Fitting a nanobody to a winged helix regulator

A loop tyrosine is the landmark of this site on a winged helix family transcriptional regulator from Chloroflexota, and all three CDR loops of the starting nanobody meet it. The structures and binding effects described here are all computed, not measured.

Target sequence: MECRLLAVLMRNAGEVLSRKYLMQEVWRTNFIDDTRTLEVHVCWLRKKIEEDPRRPRYLRTVRGKGYQFAIAN

Starting nanobody: QVQLQESGGGLVQAGGSLRLSCAASGSTVRDNAVTWYRQAPGKQREWVATMFPNGRLWYASSVEGRFTLSRDNAKNTVYLQMNSLKPEDTAVYYCNLIRDRINYWGQGTQVTVSS

Predicted starting complex, target first:
């Protein structure tokens, strides 16, 4: 699951991806009420890729919008 | 200025191997995530593999077990060892470095795998 989440984020690096979009692409579901699964997996992925998961360099939360992997230049 | 230069591409028969290099300047491969992408004509750019600064390696499922990332911090270079190559691996391979949330790209190196 973390590898699939990373693959979706990397394919769309620099774009802010909604929680709905991520649930659909990674878990193949329309049920937004299940966003806790996404949050848990974002936490786990940060622990594996970030030097400090509380201060992420790569996998960022965009408040009110979703998640983003790095900003494109 | 961050600059990346890919090298090592070429023509190889299916089942063969190539090693790609991504030499960086203006930033370090030790301290920044370095990613390989590839793009075949008429297709979307595809994520291949990423090395994070903490040394963790992540591979797309299509290449896992066949491709291996490594780095040489003294040469400021990341390598992609590509084994058991298939015609579907044919693409331009791009190196990417992320610093301060900005993506930097190389010019790409062509890999062609013939049957």
């Amino acid at each position: 699951m973390e590898c699939r989440l990373l693959a979706v984020l990397m394919r769309n690096a620099g774009e802010v991806l909604s929680r709905k979009y991520l649930m659909q692409e990674v878990w193949r579901t329309n049920f937004i009420d299940d966003t806790r699964t996404l949050e848990v997996h974002v936490c786990w992925l940060r622990k594996k890729i970030e030097e400090d998961p509380r201060r992420p360099r790569y996998l960022r939360t965009v408040r009110g919008k979703g998640y983003q992997f790095a900003i494109a230049n | 200025q961050v600059q990346l230069q890919e090298s090592g591409g070429g023509l190889v028969q299916a089942g063969g191997s190539l090693r790609l290099s991504c030499a960086a300047s203006g930033s370090t491969v030790r301290d920044n995530a370095v990613t390989w992408y590839r793009q075949a004509p008429g297709k979307q750019r595809e994520w291949v593999a990423t090395m994070f600064p903490n040394g963790r390696l992540w591979y797309a499922s299509s290449v896992e077990g066949r491709f291996t990332l490594s780095r040489d911090n003294a040469k400021n270079t990341v390598y992609l060892q590509m084994n058991s190559l298939k015609p579907e691996d044919t693409a331009v391979y791009y190196c990417n470095l992320i610093r301060d949330r900005i993506n930097y790209w190389g010019q790409g190196t062509q890999v062609t795998v013939s049957s």

Numbering is sequential along each chain, not an antibody scheme. The tyrosine is target Tyr58, contacted by nanobody Ala33, Phe52, Pro53 and Ile98. Nearby, nanobody Thr35, Tyr37 and Trp47 cover Met10 on a target helix. Every mutation is in the nanobody, and each design is built on and compared with the best so far, which I call the working design.

The first design changes asparagine 54 to aspartate in CDR2 and arginine 101 to tryptophan in CDR3, and it ranks about the same as the start. Asp54 loses the hydrogen bond to the backbone of target Lys48. Trp101 removes a positive charge near target Arg60 and spreads along Pro56 through Arg60. A loss and a gain may be cancelling, and neither mutation is kept.

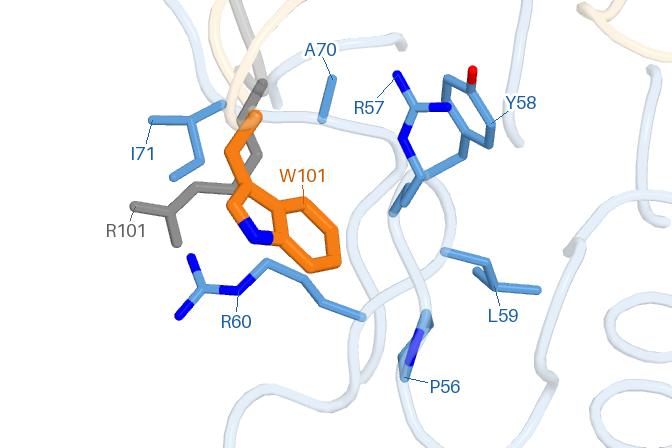
Arginine 101 to tryptophan, with the old side chain gray, the new one orange, and target residues including Pro56, Arg60 and Ile71 blue. In every panel, a dashed line is a polar contact in that particular model; only those that persist from model to model count as bonds in the text.

Changing tryptophan 58 to phenylalanine in CDR2 is expected to help. The tryptophan lies against target Glu2, Cys3, Leu6, Leu45, Lys48 and Ile49. Phenylalanine lets go of Glu2 and Cys3 but keeps the rest, so the smaller ring may fit this largely hydrophobic patch more comfortably. This becomes the working design.

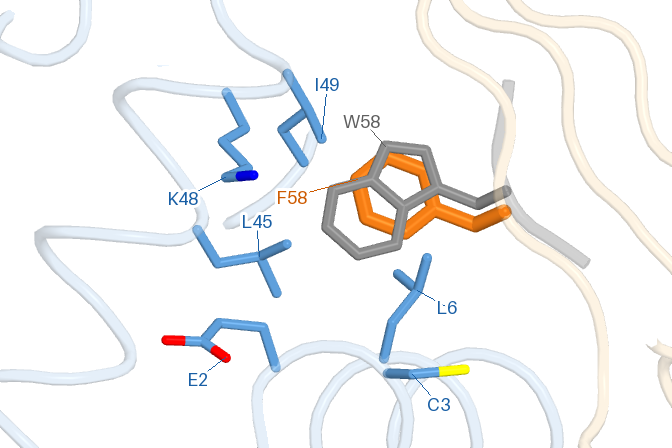
Tryptophan 58 to phenylalanine, with target Leu6, Leu45, Lys48 and Ile49.

Isoleucine 98 to valine with asparagine 103 to phenylalanine, both in CDR3, ranks better. Where Asn103 only grazes target Ile71, Phe103 rests against Ala13, Gly14 and Phe69 through Ala72, and its backbone hydrogen-bonds to Ile71 and Asn73. Val98 stays on target Tyr58 and trades Phe69 for Ala70. Nanobody Arg101 gains hydrogen bonds to the target backbone at Pro56 and Ile71, while Phe58 slips off target Leu45. Burying the new ring is a plausible reason for the gain, but neither mutation is tested alone. Both join Phe58 in the working design.

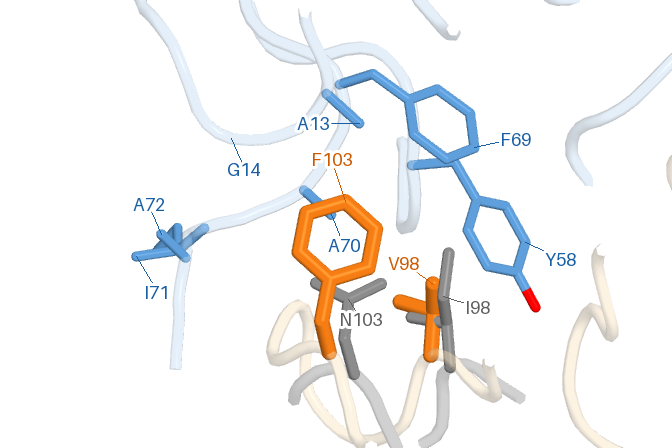
Asparagine 103 to phenylalanine and isoleucine 98 to valine, with target Ala13, Tyr58, Phe69 and Ile71.

Leucine 57 to isoleucine in CDR2 leaves the ranking essentially unchanged. Neither side chain makes lasting contact with the target, so moving the branch point probably matters little. Leu57 stays.

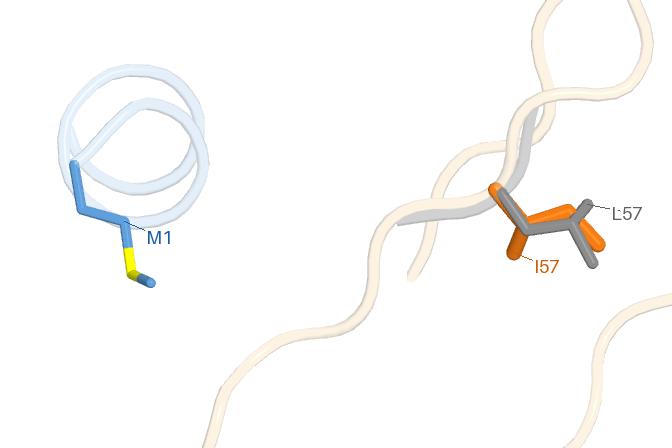
Leucine 57 to isoleucine, with target Met1.

With phenylalanine 52 to tyrosine in CDR2, the design ranks far worse. Either ring contacts target Ile49, Tyr58 and Phe69, although nanobody Phe103 now loses its backbone bond to target Ile71. The contacts hardly explain so large a drop. One possibility is that the added hydroxyl sheds its water in a hydrophobic spot and finds no partner there.

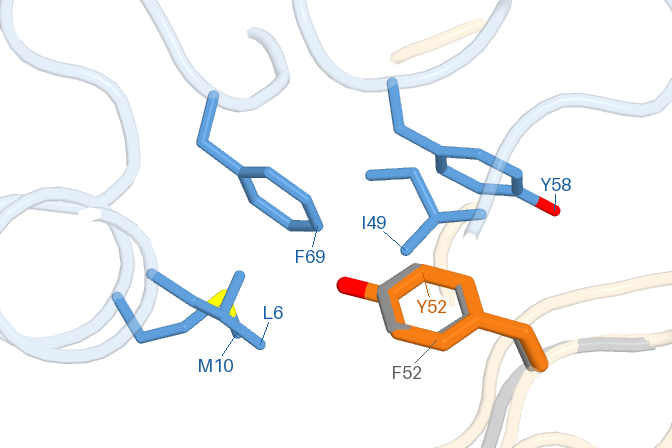
Phenylalanine 52 to tyrosine, with target Ile49, Tyr58 and Phe69.

Asparagine 32 to tyrosine in CDR1, together with arginine 101 to methionine, is expected to hurt badly. Tyr32 gives up the hydrogen bond to target Arg57 and only brushes Tyr58, while its neighbours Asp31 and Ala33 lose their backbone bonds to those target residues. Met101 gains broader contact and nanobody Asp100 forms a salt bridge with target Arg57. Those gains may be too little to offset a loosened CDR1, though the mutations cannot be separated here.

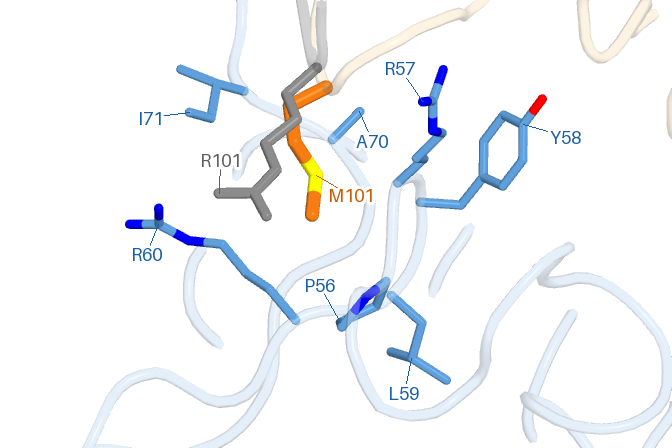
Arginine 101 to methionine, with target Arg57, Tyr58, Arg60 and Ile71.

Pairing tyrosine 59 to valine in CDR2 with isoleucine 102 to serine in CDR3 makes no clear difference. Position 59 has no stable target contact either way. Ile102 leans on target Asn73, whereas serine only skims it and Ile71. Some neighbouring CDR3 hydrogen bonds go too, while Phe58 regains target Leu45. The Ile102 side chain seems dispensable, but the working design stands.

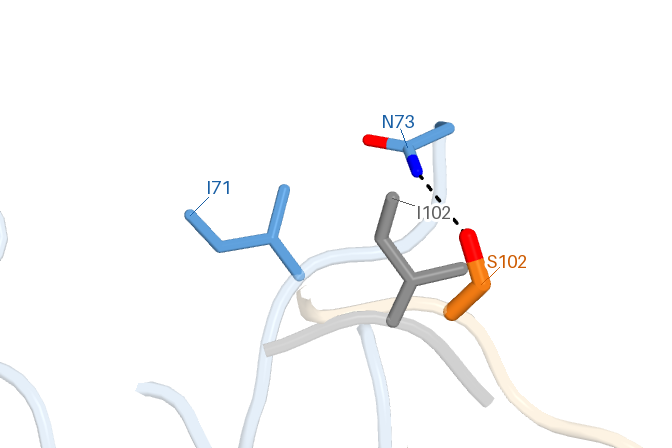
Isoleucine 102 to serine, with target Ile71 and Asn73.

A design with asparagine 54 to glycine and phenylalanine 103 to tyrosine ranks worse. Glycine has no side chain to bond with the backbone of target Lys48. Tyr103 finds a hydrogen bond to the backbone of target Gly14 but loses Phe69, Ala70, Ala72 and the backbone bonds to Ile71 and Asn73. The hydroxyl may pull the ring from its seat, though the flexible glycine could also contribute.

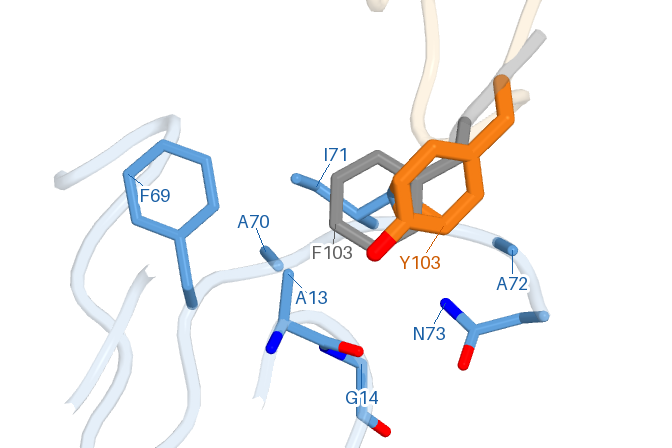
Phenylalanine 103 to tyrosine, with target Ala13, Gly14 and Phe69 through Asn73.

Proline 53 to phenylalanine in CDR2 is expected to hurt. Proline sits against target Tyr58, while the larger ring lies by Glu50 and Glu51, and CDR3 loses some of its hold on target Ala70 and Ile71. Exchanging an aromatic partner for acidic neighbours looks like a poor trade for a nonpolar side chain.

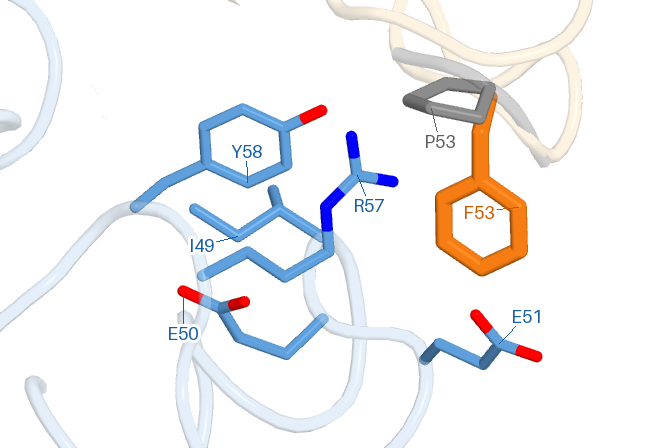
Proline 53 to phenylalanine, with target Glu50, Glu51 and Tyr58.

Combining aspartate 31 to tyrosine in CDR1 with phenylalanine 52 to tyrosine ranks far worse. Position 31 still bonds to target Arg57 through its backbone, and Tyr52 keeps the same hydrophobic neighbours, so the contacts offer no explanation. Tyr52 alone already causes a large drop and could account for this one.

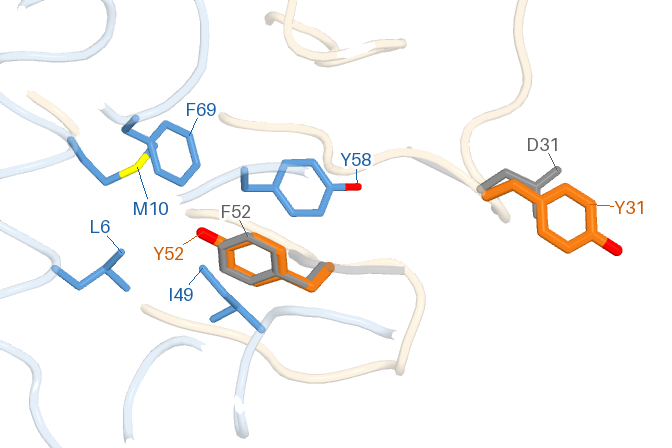
Phenylalanine 52 to tyrosine and aspartate 31 to tyrosine, with target Ile49, Tyr58 and Phe69.

Alanine 33 to phenylalanine in CDR1, plus arginine 101 to tryptophan, ranks much worse. The nanobody cannot be placed reliably on the target, so there are no new contacts to interpret. Ala33 normally lies against target Tyr58 and bonds to it through the backbone. Since Trp101 is tolerated in the first design, crowding at position 33 is the likelier cause, though unproven.

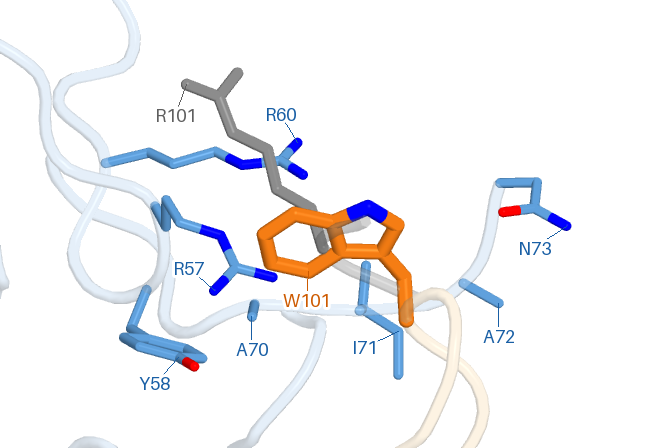
Arginine 101 to tryptophan, with target Arg57, Arg60 and Ile71.

Proline 53 to aspartate and phenylalanine 58 to valine together are expected to hurt. Asp53 keeps contact with target Tyr58, hydrogen-bonds to it and forms a salt bridge with Arg57, but it also approaches the negatively charged Glu51. Val58 reaches target Leu6 and no longer Ile49, and nanobody Arg56 now has its charge close to that of target Lys48. Repulsion and thinner packing may outweigh the new polar bonds.

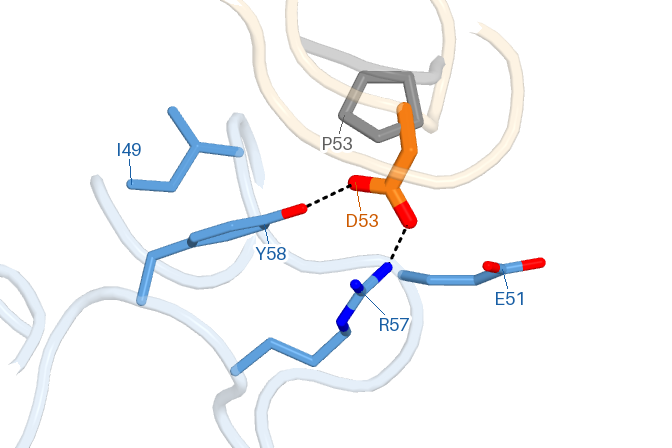
Proline 53 to aspartate, with target Glu51, Arg57 and Tyr58.

When phenylalanine 52 to tyrosine comes with phenylalanine 103 to valine, the design ranks far worse. Tyr52 again keeps its neighbours. Val103 retains only the backbone bond to target Asn73, apparently too short to cover the surface the ring occupies. With Tyr52 present, the valine's own cost is unknown.

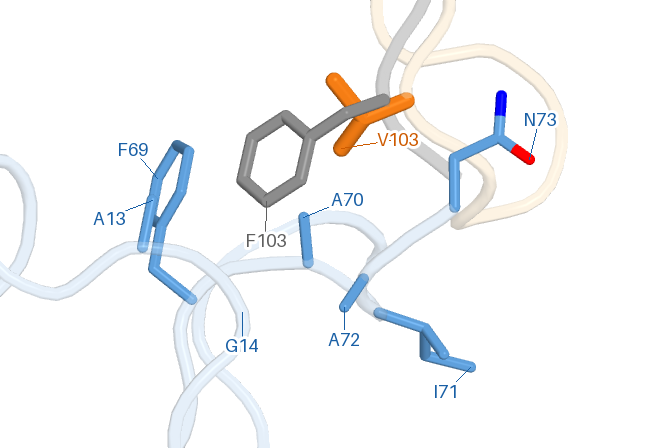
Phenylalanine 103 to valine, with target Ala13, Gly14 and Phe69 through Asn73.

Arginine 56 to aspartate in CDR2 ranks worse. Arginine lies along target Lys48 and hydrogen-bonds to its backbone, whereas aspartate scarcely reaches it. An acid beside a lysine looks attractive on paper, but length and a hydrogen bond donor seem to count for more here.

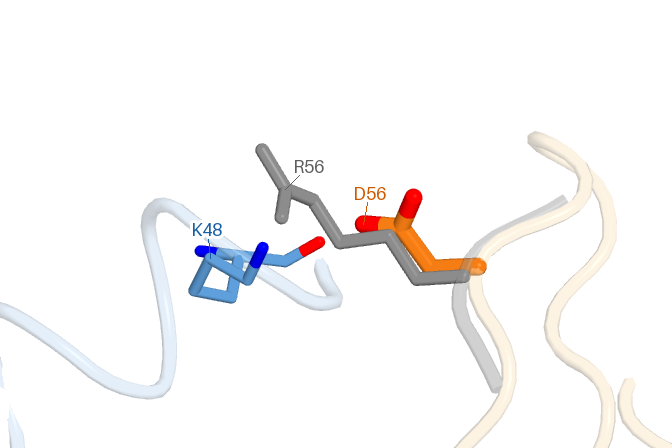
Arginine 56 to aspartate, with target Lys48.

Mutating valine 98 to tryptophan is expected to hurt a great deal. Valine fits against target Tyr58 and Ala70, while tryptophan meets Ala13 instead. Nanobody Arg101 loses its bonds to target Pro56 and Ile71, and Ile102 leaves target Asn73. The bulky ring probably pushes CDR3 out of position.

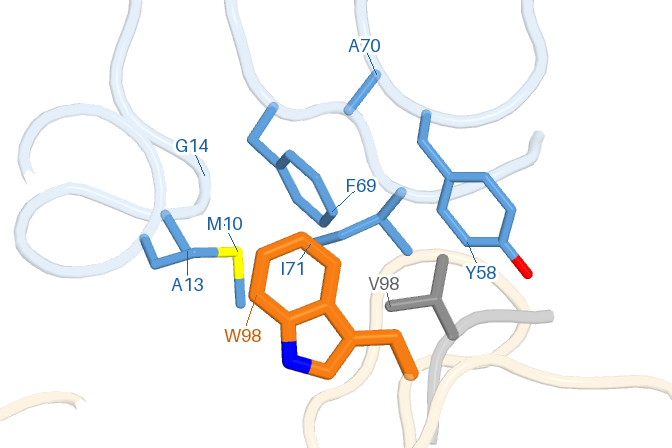
Valine 98 to tryptophan, with target Ala13, Tyr58 and Ala70.

Leucine 57 to isoleucine with isoleucine 102 to arginine comes out about level. Position 57 remains off the interface, and Arg102 replaces the packing against target Asn73 with glancing contact there and at Ile71. CDR3 loosens at target Ala70 and Ile71 as Phe58 regains target Leu45. Position 102 again looks permissive, and neither mutation is carried forward.

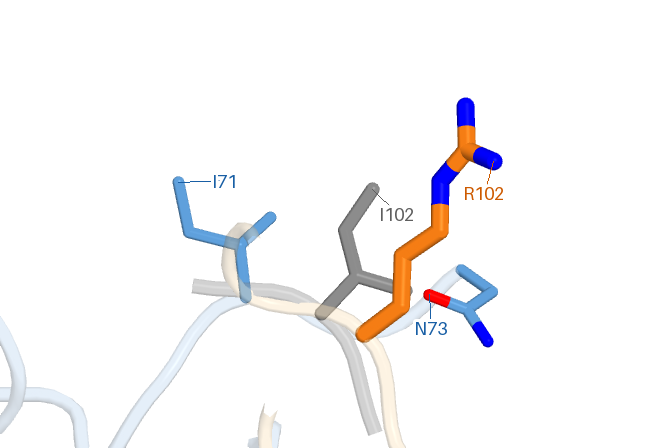
Isoleucine 102 to arginine, with target Ile71 and Asn73.

Proline 53 to leucine ranks far worse. Leucine makes only faint contact with target Tyr58 and Glu51. Nanobody Arg56 loses its bond to target Lys48, and CDR3 loses contacts at target Ala70 and Ile71. Hydrophobicity alone seems insufficient, and proline's compact, rigid ring may be setting the shape of CDR2.

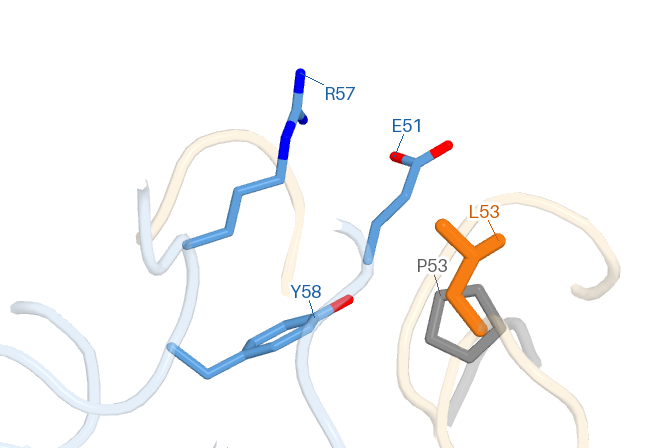
Proline 53 to leucine, with target Glu51, Arg57 and Tyr58.

Put proline 53 to phenylalanine together with arginine 101 to tryptophan, and the design ranks much worse. Phe53 again leaves target Tyr58 for Glu50 and Glu51. Trp101 covers a broad stretch around target Arg60, but nanobody Trp47, Ile102 and Phe103 each give up contact. The drop exceeds that of Phe53 alone, suggesting that tryptophan adds a cost in this setting despite its larger footprint.

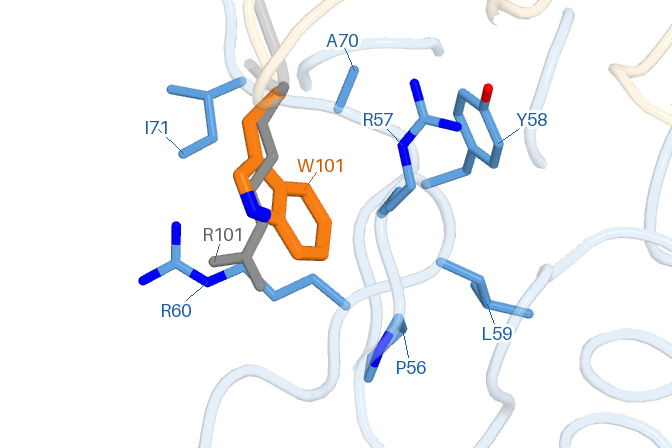
Arginine 101 to tryptophan, with target Pro56 through Arg60, Ala70 and Ile71.

Phenylalanine 58 to isoleucine is expected to hurt. Isoleucine keeps target Leu6 but exchanges Ile49 for Lys48, and nanobody Arg56 and Arg101 lose their bonds to the target backbone at Lys48 and Pro56. A flat ring of moderate size seems to span this patch better than a branched chain.

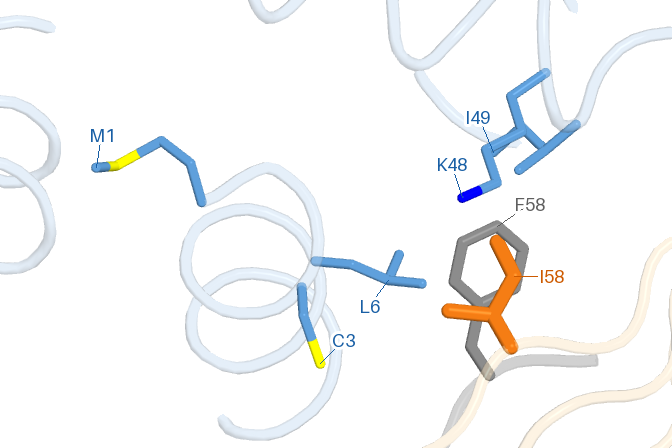
Phenylalanine 58 to isoleucine, with target Leu6, Lys48 and Ile49.

The best design overall carries tryptophan 58 to phenylalanine, isoleucine 98 to valine and asparagine 103 to phenylalanine. It ranks far better than the start, with moderate confidence in its predicted interface.

Final nanobody: QVQLQESGGGLVQAGGSLRLSCAASGSTVRDNAVTWYRQAPGKQREWVATMFPNGRLFYASSVEGRFTLSRDNAKNTVYLQMNSLKPEDTAVYYCNLVRDRIFYWGQGTQVTVSS

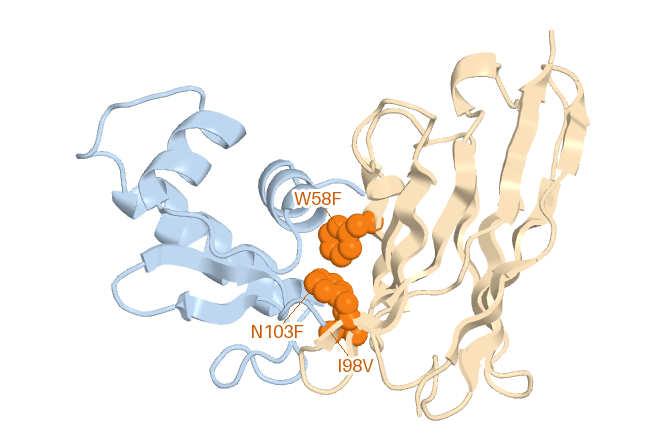
The whole final complex, with the target pale blue, the nanobody pale orange and the side chains that differ from the start as orange spheres.

The predictions favor a binder that surrounds target Tyr58 with compact side chains, namely Ala33, Pro53 and Val98, while CDR1 keeps its hydrogen bonds to target Arg57 and Tyr58. They favor phenylalanine at nanobody position 52 against target Ile49, Tyr58 and Phe69, at 58 against target Leu6 and Ile49, and at 103 between target Ala13 and the stretch around Ile71. Nanobody Asn54 and Arg56 bond to the backbone of target Lys48, and Arg101 helps pair CDR3 with the target backbone. Nanobody Thr35, Tyr37 and Trp47 cover target Met10, though alternatives there are untested.

Nanobody positions 57, 59 and 102 appear tolerant of the changes tried. The predictions argue against a hydroxyl on the ring at 52, replacing the proline at 53, an acid at 56, a branched aliphatic side chain at 58, and bulk at 98 or, less certainly, at 33. On this surface they favor side chains sized to their spot that leave the neighbouring backbone hydrogen bonds in place.